Scientist: An aspartate on a target loop stands out, held by two salt bridges from our nanobody. The target is a bacterial DUF995 domain-containing protein.

Target sequence: MKRMLLASAILALSAGAALADNLAGYYGNTVVITAPDGKVTKSKVNADKSYSSVLPDGTTTQGTWAWKDDKTACFTQVTPAPAADQAPACFAIDAHKVGDSWSTKTPDGKAEIKYSLVAG

Starting nanobody: QVQLVESGGGSVQAGGSLRLSCAASGSNLSNFTMGWYRQAPGKQRELVAAISSGGSTNYADFVKGRFTISRDNAKNTVYLQMNSLKPEDTAVYYCKASYYVPLATNVRFDYWGQGTQVTVSS

Folding the sequences together gives this model.
């Protein structure tokens, strides 16, 4: 008597335990940041832990970033060398996707900083 | 309004210690880089110590392990522990709070306290 092999139940380990990556939508894209005076900075944050910014005058900065915790990333400028009073900056990162626009307030609450996430 | 108030200054003999405090109101400092600066009469204001929002510290060369910056985000306060004080440490000490715009760290908002006098006599 030959029994046909029944297909074994596949036990798939779910990947649902992976930490949220609030920067995932930013990789390969550009964040456009408009300060209250209307000056624009364009920043790229990359999966390889590099970042760069094009300043309003067209010059660039480059550096690295790392997660401090699941929502907070810290950014360290490397090029040009940071000023003596420039320490690594850490801030909470919200998840966004291309086409999103959002704003935050200045620390005194009197003006807005405007963001948009654009392709490329 | 973001306001910074320094305290803990005063007069001490050389070799003594002081602990400066900088209490903030009007904003939560947890996302700020905090610094202590000093200015002696006739001199430019100079960095003493800085602590990032992530806790990384940076000290001026003249500190040479004598001073320690720390922060207590729950109390919205930054400290400067100053040990082995020398007469050349005599200055007005200022607290500075720097907010770096997320994802645009070239954009910065700075806030200063009014300063506290430290006098070290020989």
């Amino acid at each position: 008597m030959k029994r046909m092999l029944l297909a074994s139940a596949i036990l798939a380990l779910s990947a649902g335990a992976a930490l949220a990556d609030n920067l995932a939508g930013y990789y390969g894209n550009t964040v456009v940041i408009t300060a209250p005076d209307g000056k624009v900075t364009k920043s790229k944050v990359n999966a390889d832990k590099s970042y760069s910014s094009v300043l309003p005058d067209g010059t660039t900065t480059q550096g690295t970033w790392a997660w401090k915790d699941d929502k907070t990333a810290c950014f360290t400028q490397v090029t040009p060398a940071p000023a003596a009073d420039q320490a690594p900056a850490c801030f909470a990162i919200d998840a966004h996707k291309v086409g999103d626009s959002w704003s935050t307030k200045t620390p005194d609450g009197k003006a807005e900083i405007k963001y948009s996430l654009v392709a490329g | 309004q973001v306001q910074l108030v320094e305290s803990g200054g005063g007069s001490v003999q050389a070799g003594g210690s002081l602990r400066l405090s900088c209490a903030a109101s009007g904003s939560n400092l947890s996302n700020f880089t905090m610094g202590w600066y000093r200015q002696a009469p006739g001199k430019q204001r100079e960095l003493v110590a800085a602590i990032s929002s992530g806790g990384s510290t940076n000290y001026a060369d003249f500190v040479k392990g004598r001073f320690t910056i720390s922060r207590d985000n729950a109390k919205n306060t930054v400290y400067l522990q100053m040990n082995s004080l020398k007469p050349e440490d005599t200055a007005v000490y200022y607290c500075k709070a720097s907010y770096y715009v997320p994802l645009a760290t070239n954009v910065r908002f700075d806030y200063w306290g009014q300063g506290t006098q430290v006098t070290v006599s020989s």

Colleague: That is target D85, paired with binder K96 and R108, numbering sequentially along each chain. The structures are modeled, so every binding effect is a prediction, not a measurement. Mutations always belong to the binder, and the residues they touch to the target.

Scientist: In CDR3, L103 sits against Y26, V31 and F75, and A104 against I33 and T41. In CDR2, S52 grazes A87 and P88. Is the S52R, L103F, A104E candidate a stronger binder than the start?

Colleague: No, it is predicted to be weaker. F103 adds I33 and I93, while E104 leaves I33 and hydrogen-bonds to target S53 and T61. Partly burying that charge may cost more than those bonds repay.

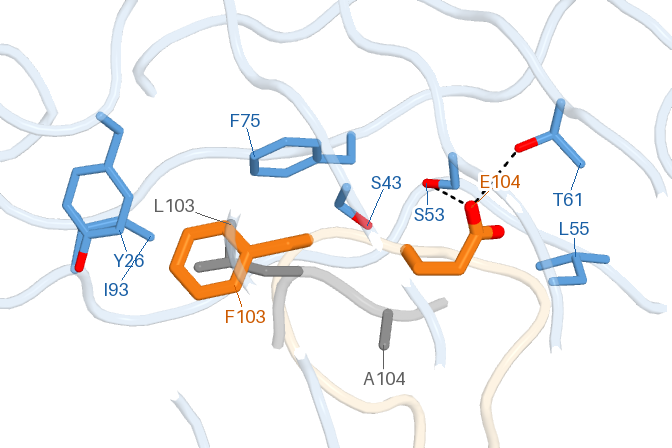
L103F and A104E near target Y26, T61 and I93, with old side chains gray, new ones orange and target residues blue. Each close-up shows one of several predicted models, with close polar atoms joined by dashes; the text goes by what most predictions agree on, which may be fewer bonds.

Scientist: I'm considering V101T, N106D, R108N and F109W. V101 touches I113, N106 hydrogen-bonds to T41, R108 pairs with D85, and F109 covers P36, T106 and P107. Better or worse?

Colleague: Worse; predicted binding drops. N108 loses the salt bridge, a plausible cause, though W109 also trades P36 for I113.

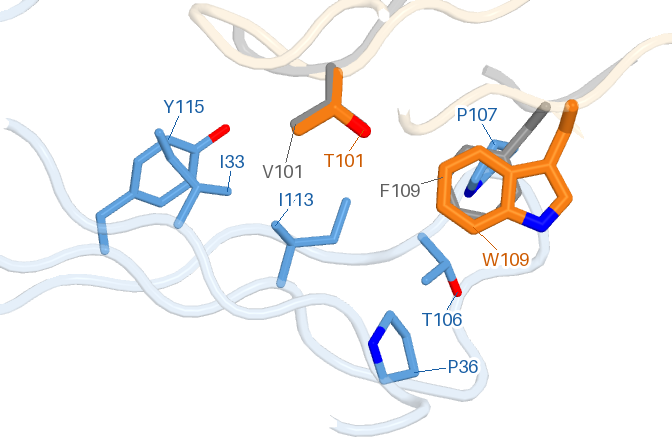
F109W and V101T near target P36, P107 and I113.

Scientist: T33 in CDR1 brushes A87 and P88, L103 occupies the Y26 pocket, and Y111 rests on P107. Do T33D, L103R and Y111F weaken or strengthen binding?

Colleague: They are predicted to weaken it greatly. No reliable binding arrangement emerges, but charged arginine probably suits that largely hydrophobic pocket poorly.

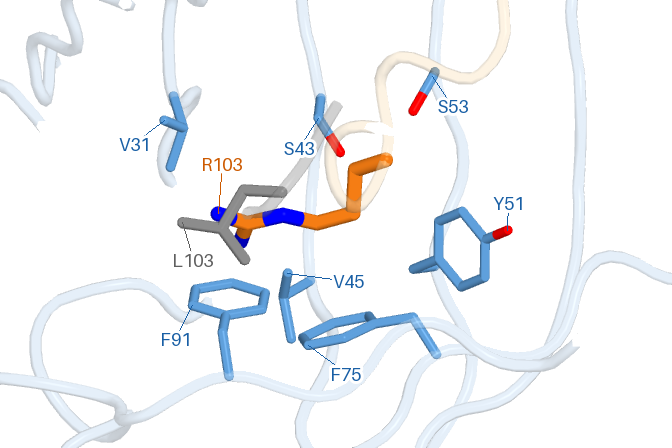
L103R near target V31, V45 and F75.

Scientist: Say what F32L, S52G, T105V and N106G do. The old residues touch P107, A87, F91 and T41, respectively.

Colleague: Nothing notable; the modeled interaction holds, and the start remains the incumbent. L32 releases P107 and G106 loses the T41 bond, while V105 finds Y51 and F75. Gains may offset losses.

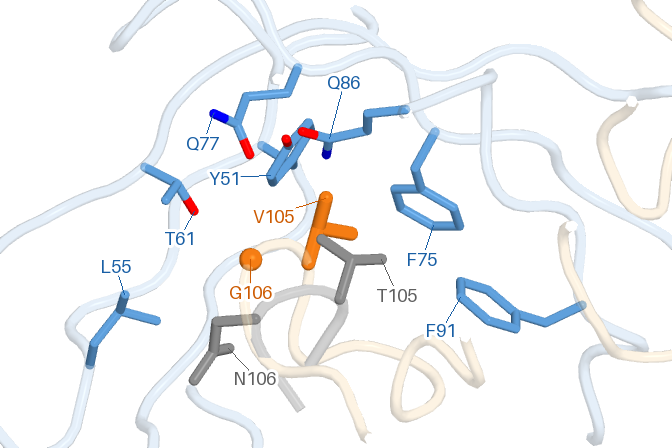
T105V and N106G near target Y51, L55 and F75.

Scientist: S27 in CDR1 skims P107, N106 meets T41 and L55, and F109 spans P36, T106 and P107. With S27T, N106A and F109Y, would the complex be more or less stable?

Colleague: More stable by prediction, so this becomes the incumbent. T27 hydrogen-bonds to the P107 backbone, A106 lies against L55 and T61, and Y109 keeps T106 and P107. The new bond may secure that target loop, though no mutation earns the credit alone.

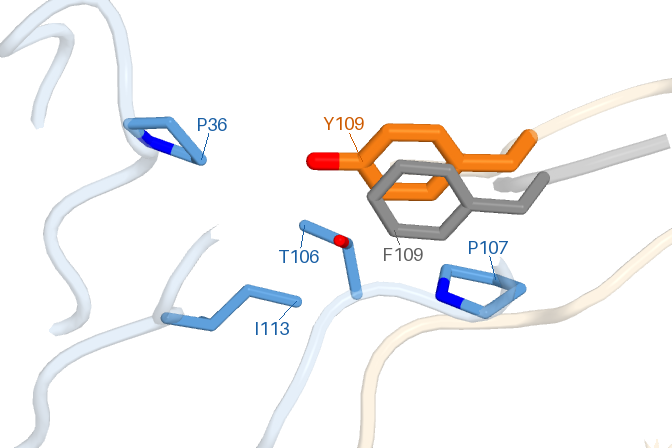
F109Y near target P36, T106 and P107.

Scientist: F32 and Y109 lean on P107, and L103 now reaches Y115 too. Should I worry about F32Y, L103I and Y109F?

Colleague: Yes, binding is predicted to worsen sharply. I103 loses F75 and Y115, and Y32 only grazes P107. Isoleucine branches closer to the backbone than leucine, so it may fit poorly despite being similarly hydrophobic.

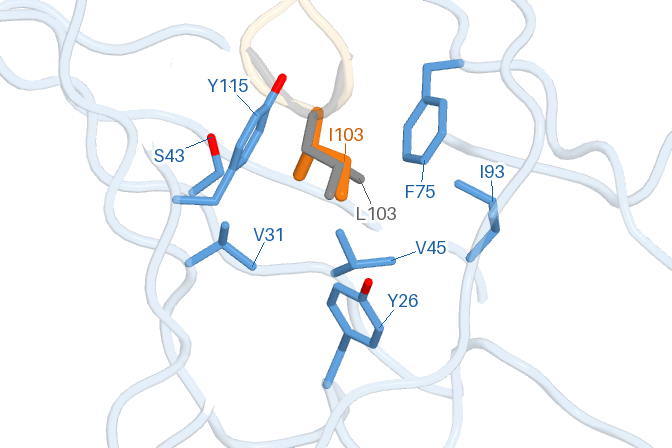
L103I near target Y26, F75 and Y115.

Scientist: N58 in CDR2 bonds to the A84 backbone, V101 touches I113, and L103 holds the pocket. Is the N58Q, V101I, L103W candidate stronger than the incumbent?

Colleague: No, it is computed as equivalent and isn't kept. W103 loses F75 but gains L23, I33, V45, F91 and I93, so the pocket seems to accept a large ring. Q58 drops the A84 bond, perhaps cancelling a gain.

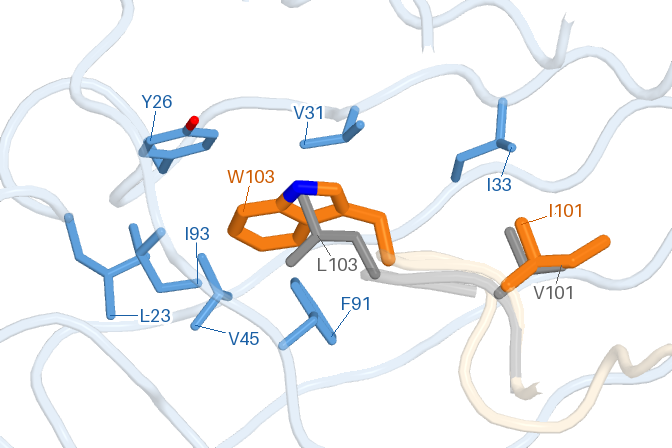
L103W and V101I near target L23, V45 and F91.

Scientist: K96 pairs with D85, L103 sits among aromatic pocket residues, and Y111 meets P107. If I order K96E, L103E and Y111L, is binding better or worse?

Colleague: Far worse in the prediction, with no dependable placement on the target. E96 would probably repel D85, and E103 would bury a charge.

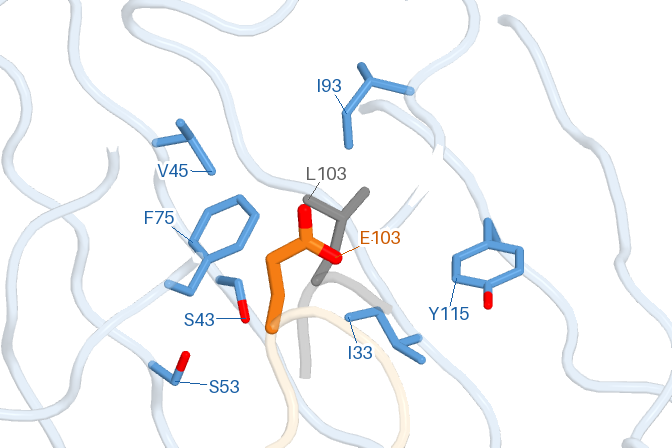
L103E near target I33, F75 and Y115.

Scientist: S52 brushes A87, A104 touches I33 and T41, A106 meets L55 and T61, and Y109 covers P107. Do S52N, A104V, A106N and Y109F weaken or strengthen binding?

Colleague: They weaken predicted binding substantially. N106 bonds to T61 and F109 adds P36 and I113, but V104 makes only glancing contacts. Something larger than alanine there may unseat the CDR3 tip.

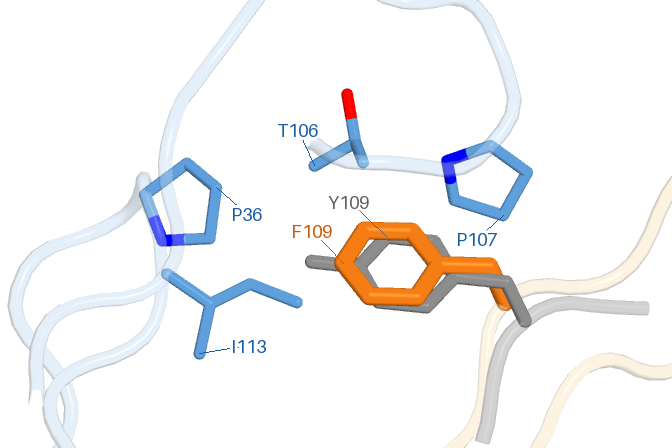
Y109F near target P36, P107 and I113.

Scientist: What do T27N, T33P and Y99R do? T27 bonds to P107, T33 skims D85, and Y99 lies against P107.

Colleague: They loosen the modeled interaction greatly. P33 reaches A87 and R99 keeps P107, but N27 loses its bond and binder F32 leaves P107. Proline might distort CDR1.

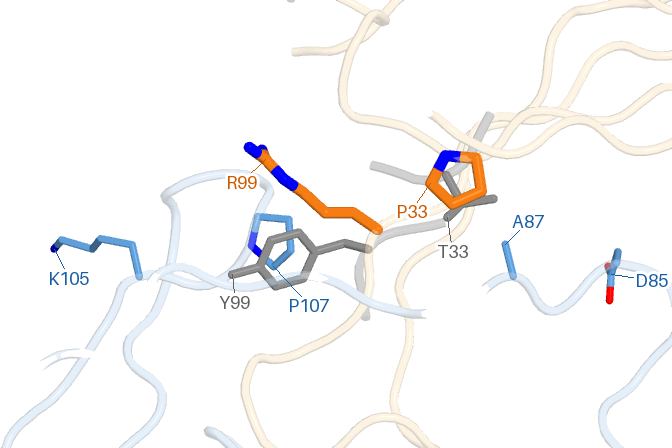
Y99R and T33P near target A87 and P107.

Scientist: T33 grazes D85, Y99 touches P107, Y100 covers Q86, A89 and F91, and L103 occupies the pocket. Would T33M, Y99D, Y100F and L103I make the complex more or less stable?

Colleague: Much less stable, as predicted, and the geometry is too uncertain to read contacts. Isoleucine at 103 is again a suspect, as is replacing the ring at 99 with a charge.

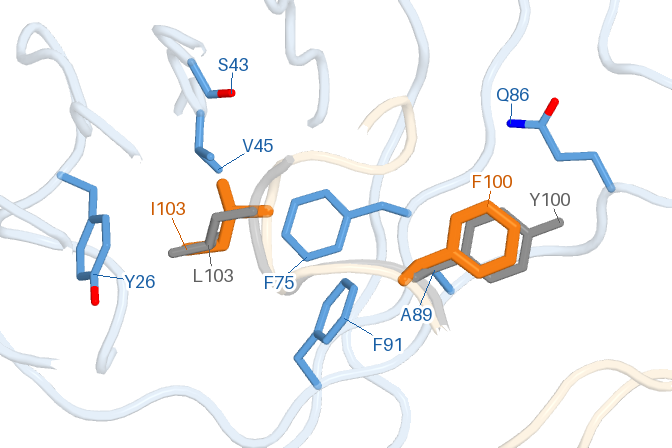
L103I and Y100F near target Y26, Q86 and F91.

Scientist: Binder S52 and S53 lightly touch A87 and C90, respectively, S56 has no lasting partner, and L103 holds the pocket. Might S52G, S53T, S56T and L103F wreck binding?

Colleague: No, they are expected to enhance it, giving a new incumbent. T53 bonds to the C90 backbone and T56 meets P88. F103 trades F75 for L23, I33, V45, F91 and I93. The ring plausibly fills the pocket better, but it also appears in an earlier weaker candidate, so its companions matter.

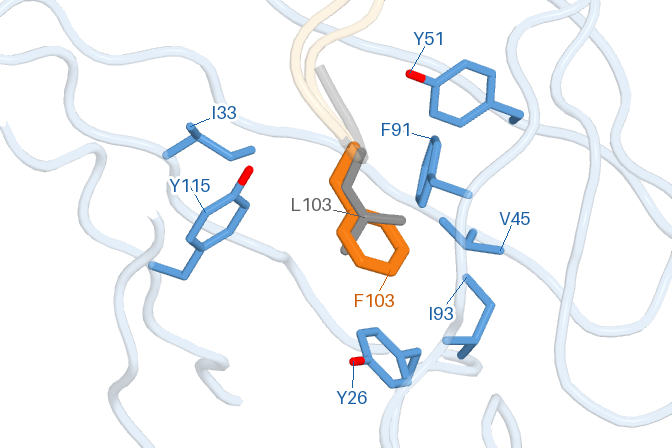
L103F near target I33, V45, F91 and I93.

Scientist: G26, G52 and G54 graze P107, A87 and C90, respectively. P102 rests on F91, its backbone bonded to Y115. Is the G26V, G52R, G54N, P102L candidate stronger?

Colleague: No, it is predicted to be far weaker. L102 actually adds F75 and I93, so its contacts don't explain this. Losing proline's rigidity or the glycines' flexibility may strain the loops.

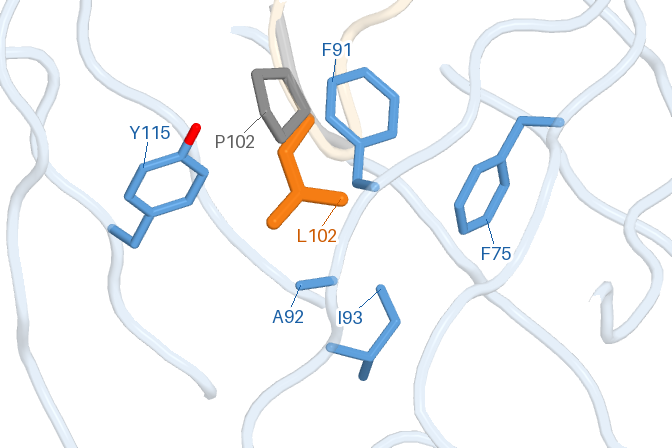
P102L near target F75, F91 and I93.

Scientist: I'm weighing T53I, N58L, F103E and R108V. T53 and N58 bond to the C90 and A84 backbones, F103 fills the pocket, and R108 pairs with D85. Better or worse?

Colleague: Much worse, by prediction. Both CDR2 bonds and that salt bridge vanish. E103 hydrogen-bonds to Y26 but gives up most of the hydrophobic packing, probably a poor exchange.

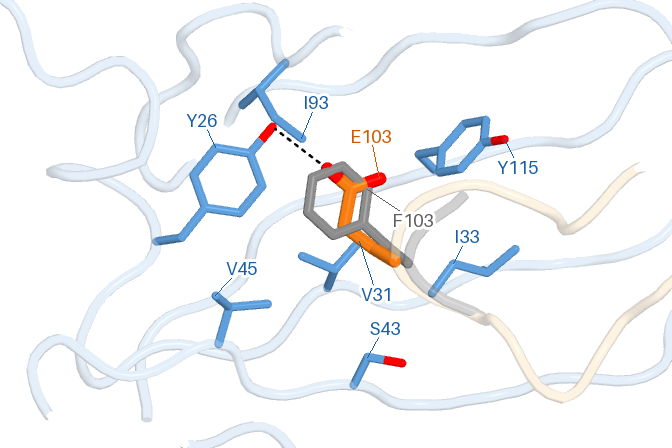
F103E near target Y26, V31 and I93.

Scientist: G26 skims P107 and D108, T53 bonds to C90, P102 meets F91, and R108 holds D85. Do G26K, T53L, P102R and R108G weaken or strengthen binding?

Colleague: They weaken computed binding severely. L53 loses the hydrogen bond and G108 the salt bridge. R102 bonds to the A92 backbone but may displace the loop tip, since binder F103 leaves L23 and F91.

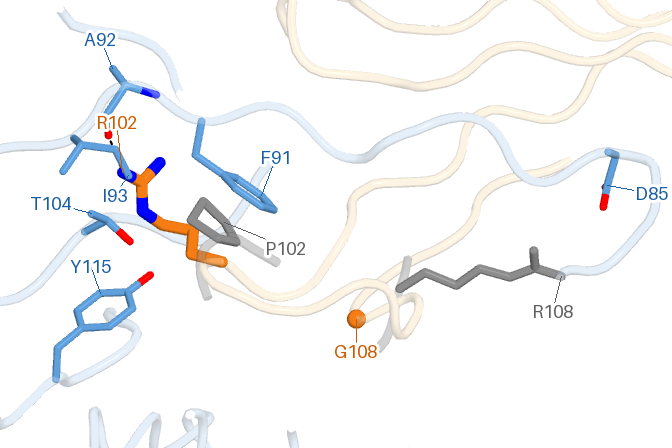
P102R and R108G near target D85, F91 and A92.

Scientist: Tell me what F32R, T33E, G52S and F103Y do. F32 lies on P107, T33 and G52 brush A87, and F103 is in the pocket.

Colleague: They loosen the predicted interaction considerably. Y103 bonds to Y26 but loses L23, V45, F91 and I93, suggesting that even a hydroxyl can shift the ring. E33 may also bring unwelcome negative charge near target D85.

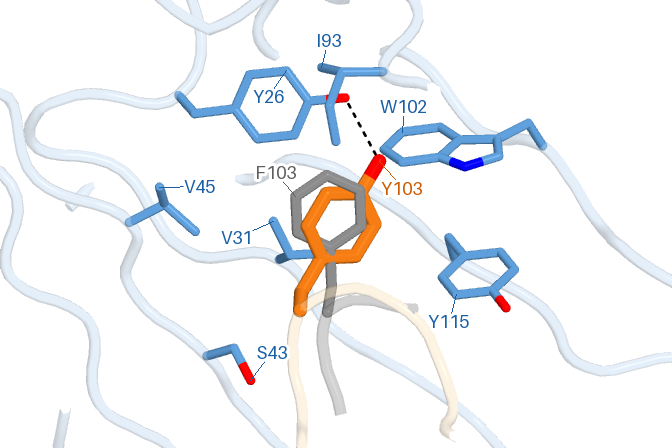
F103Y near target Y26, V45 and I93.

Scientist: N28 has no regular partner, F32 touches P107, T33 grazes D85 and A87, and N58 bonds to A84. With N28I, F32L, T33S and N58I, is the complex more or less stable?

Colleague: More stable in the model, so these are kept. I58 swaps the hydrogen bond for packing against D85 and A87, which may suit that loop better. None of the mutated CDR1 residues holds a steady contact, leaving their role unexplained.

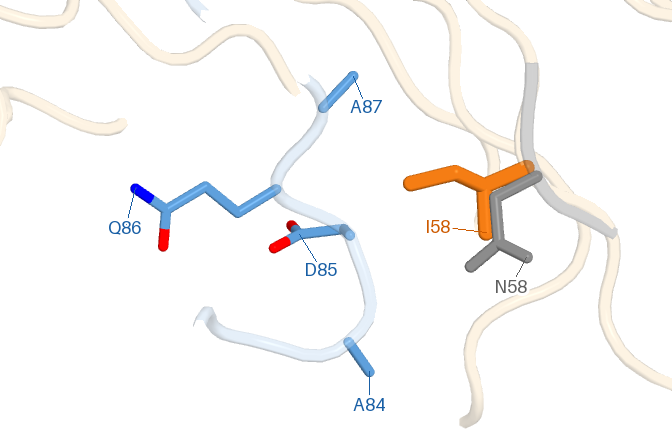
N58I near target A84, D85 and A87.

Scientist: Which design is best overall?

Colleague: That one, predicted to bind far better than the start. It carries S27T, N28I, F32L, T33S, S52G, S53T, S56T, N58I, L103F, N106A and F109Y.

Final sequence: QVQLVESGGGSVQAGGSLRLSCAASGTILSNLSMGWYRQAPGKQRELVAAIGTGGTTIYADFVKGRFTISRDNAKNTVYLQMNSLKPEDTAVYYCKASYYVPFATAVRYDYWGQGTQVTVSS

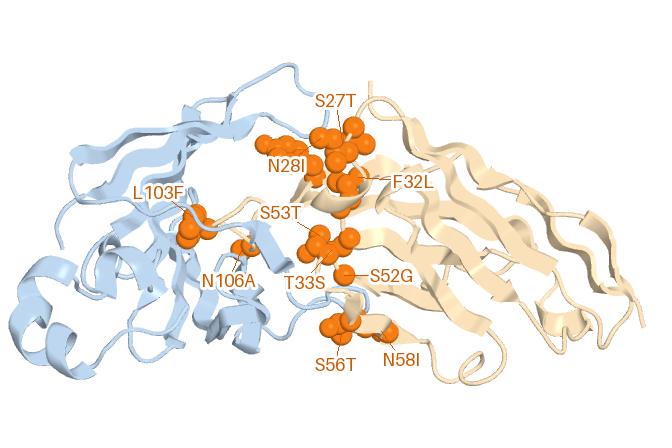
The final complex, with the target pale blue, the binder pale orange and side chains that differ from the start as orange spheres.

Scientist: What does this target want from a binder?

Colleague: Every candidate combines mutations, so individual preferences are inferences. The predictions favor a large hydrophobic side chain at binder position 103, with phenylalanine in the best design and leucine or tryptophan tolerated, flanked by rigid P102 and small A104. They favor positive K96 and R108 around target D85, T27 and Y99 against target P107, and T53, T56 and I58 along the target stretch from D85 to C90. They disfavor charge, tyrosine or isoleucine at 103, larger residues on either side of it, and giving up the salt bridges to D85.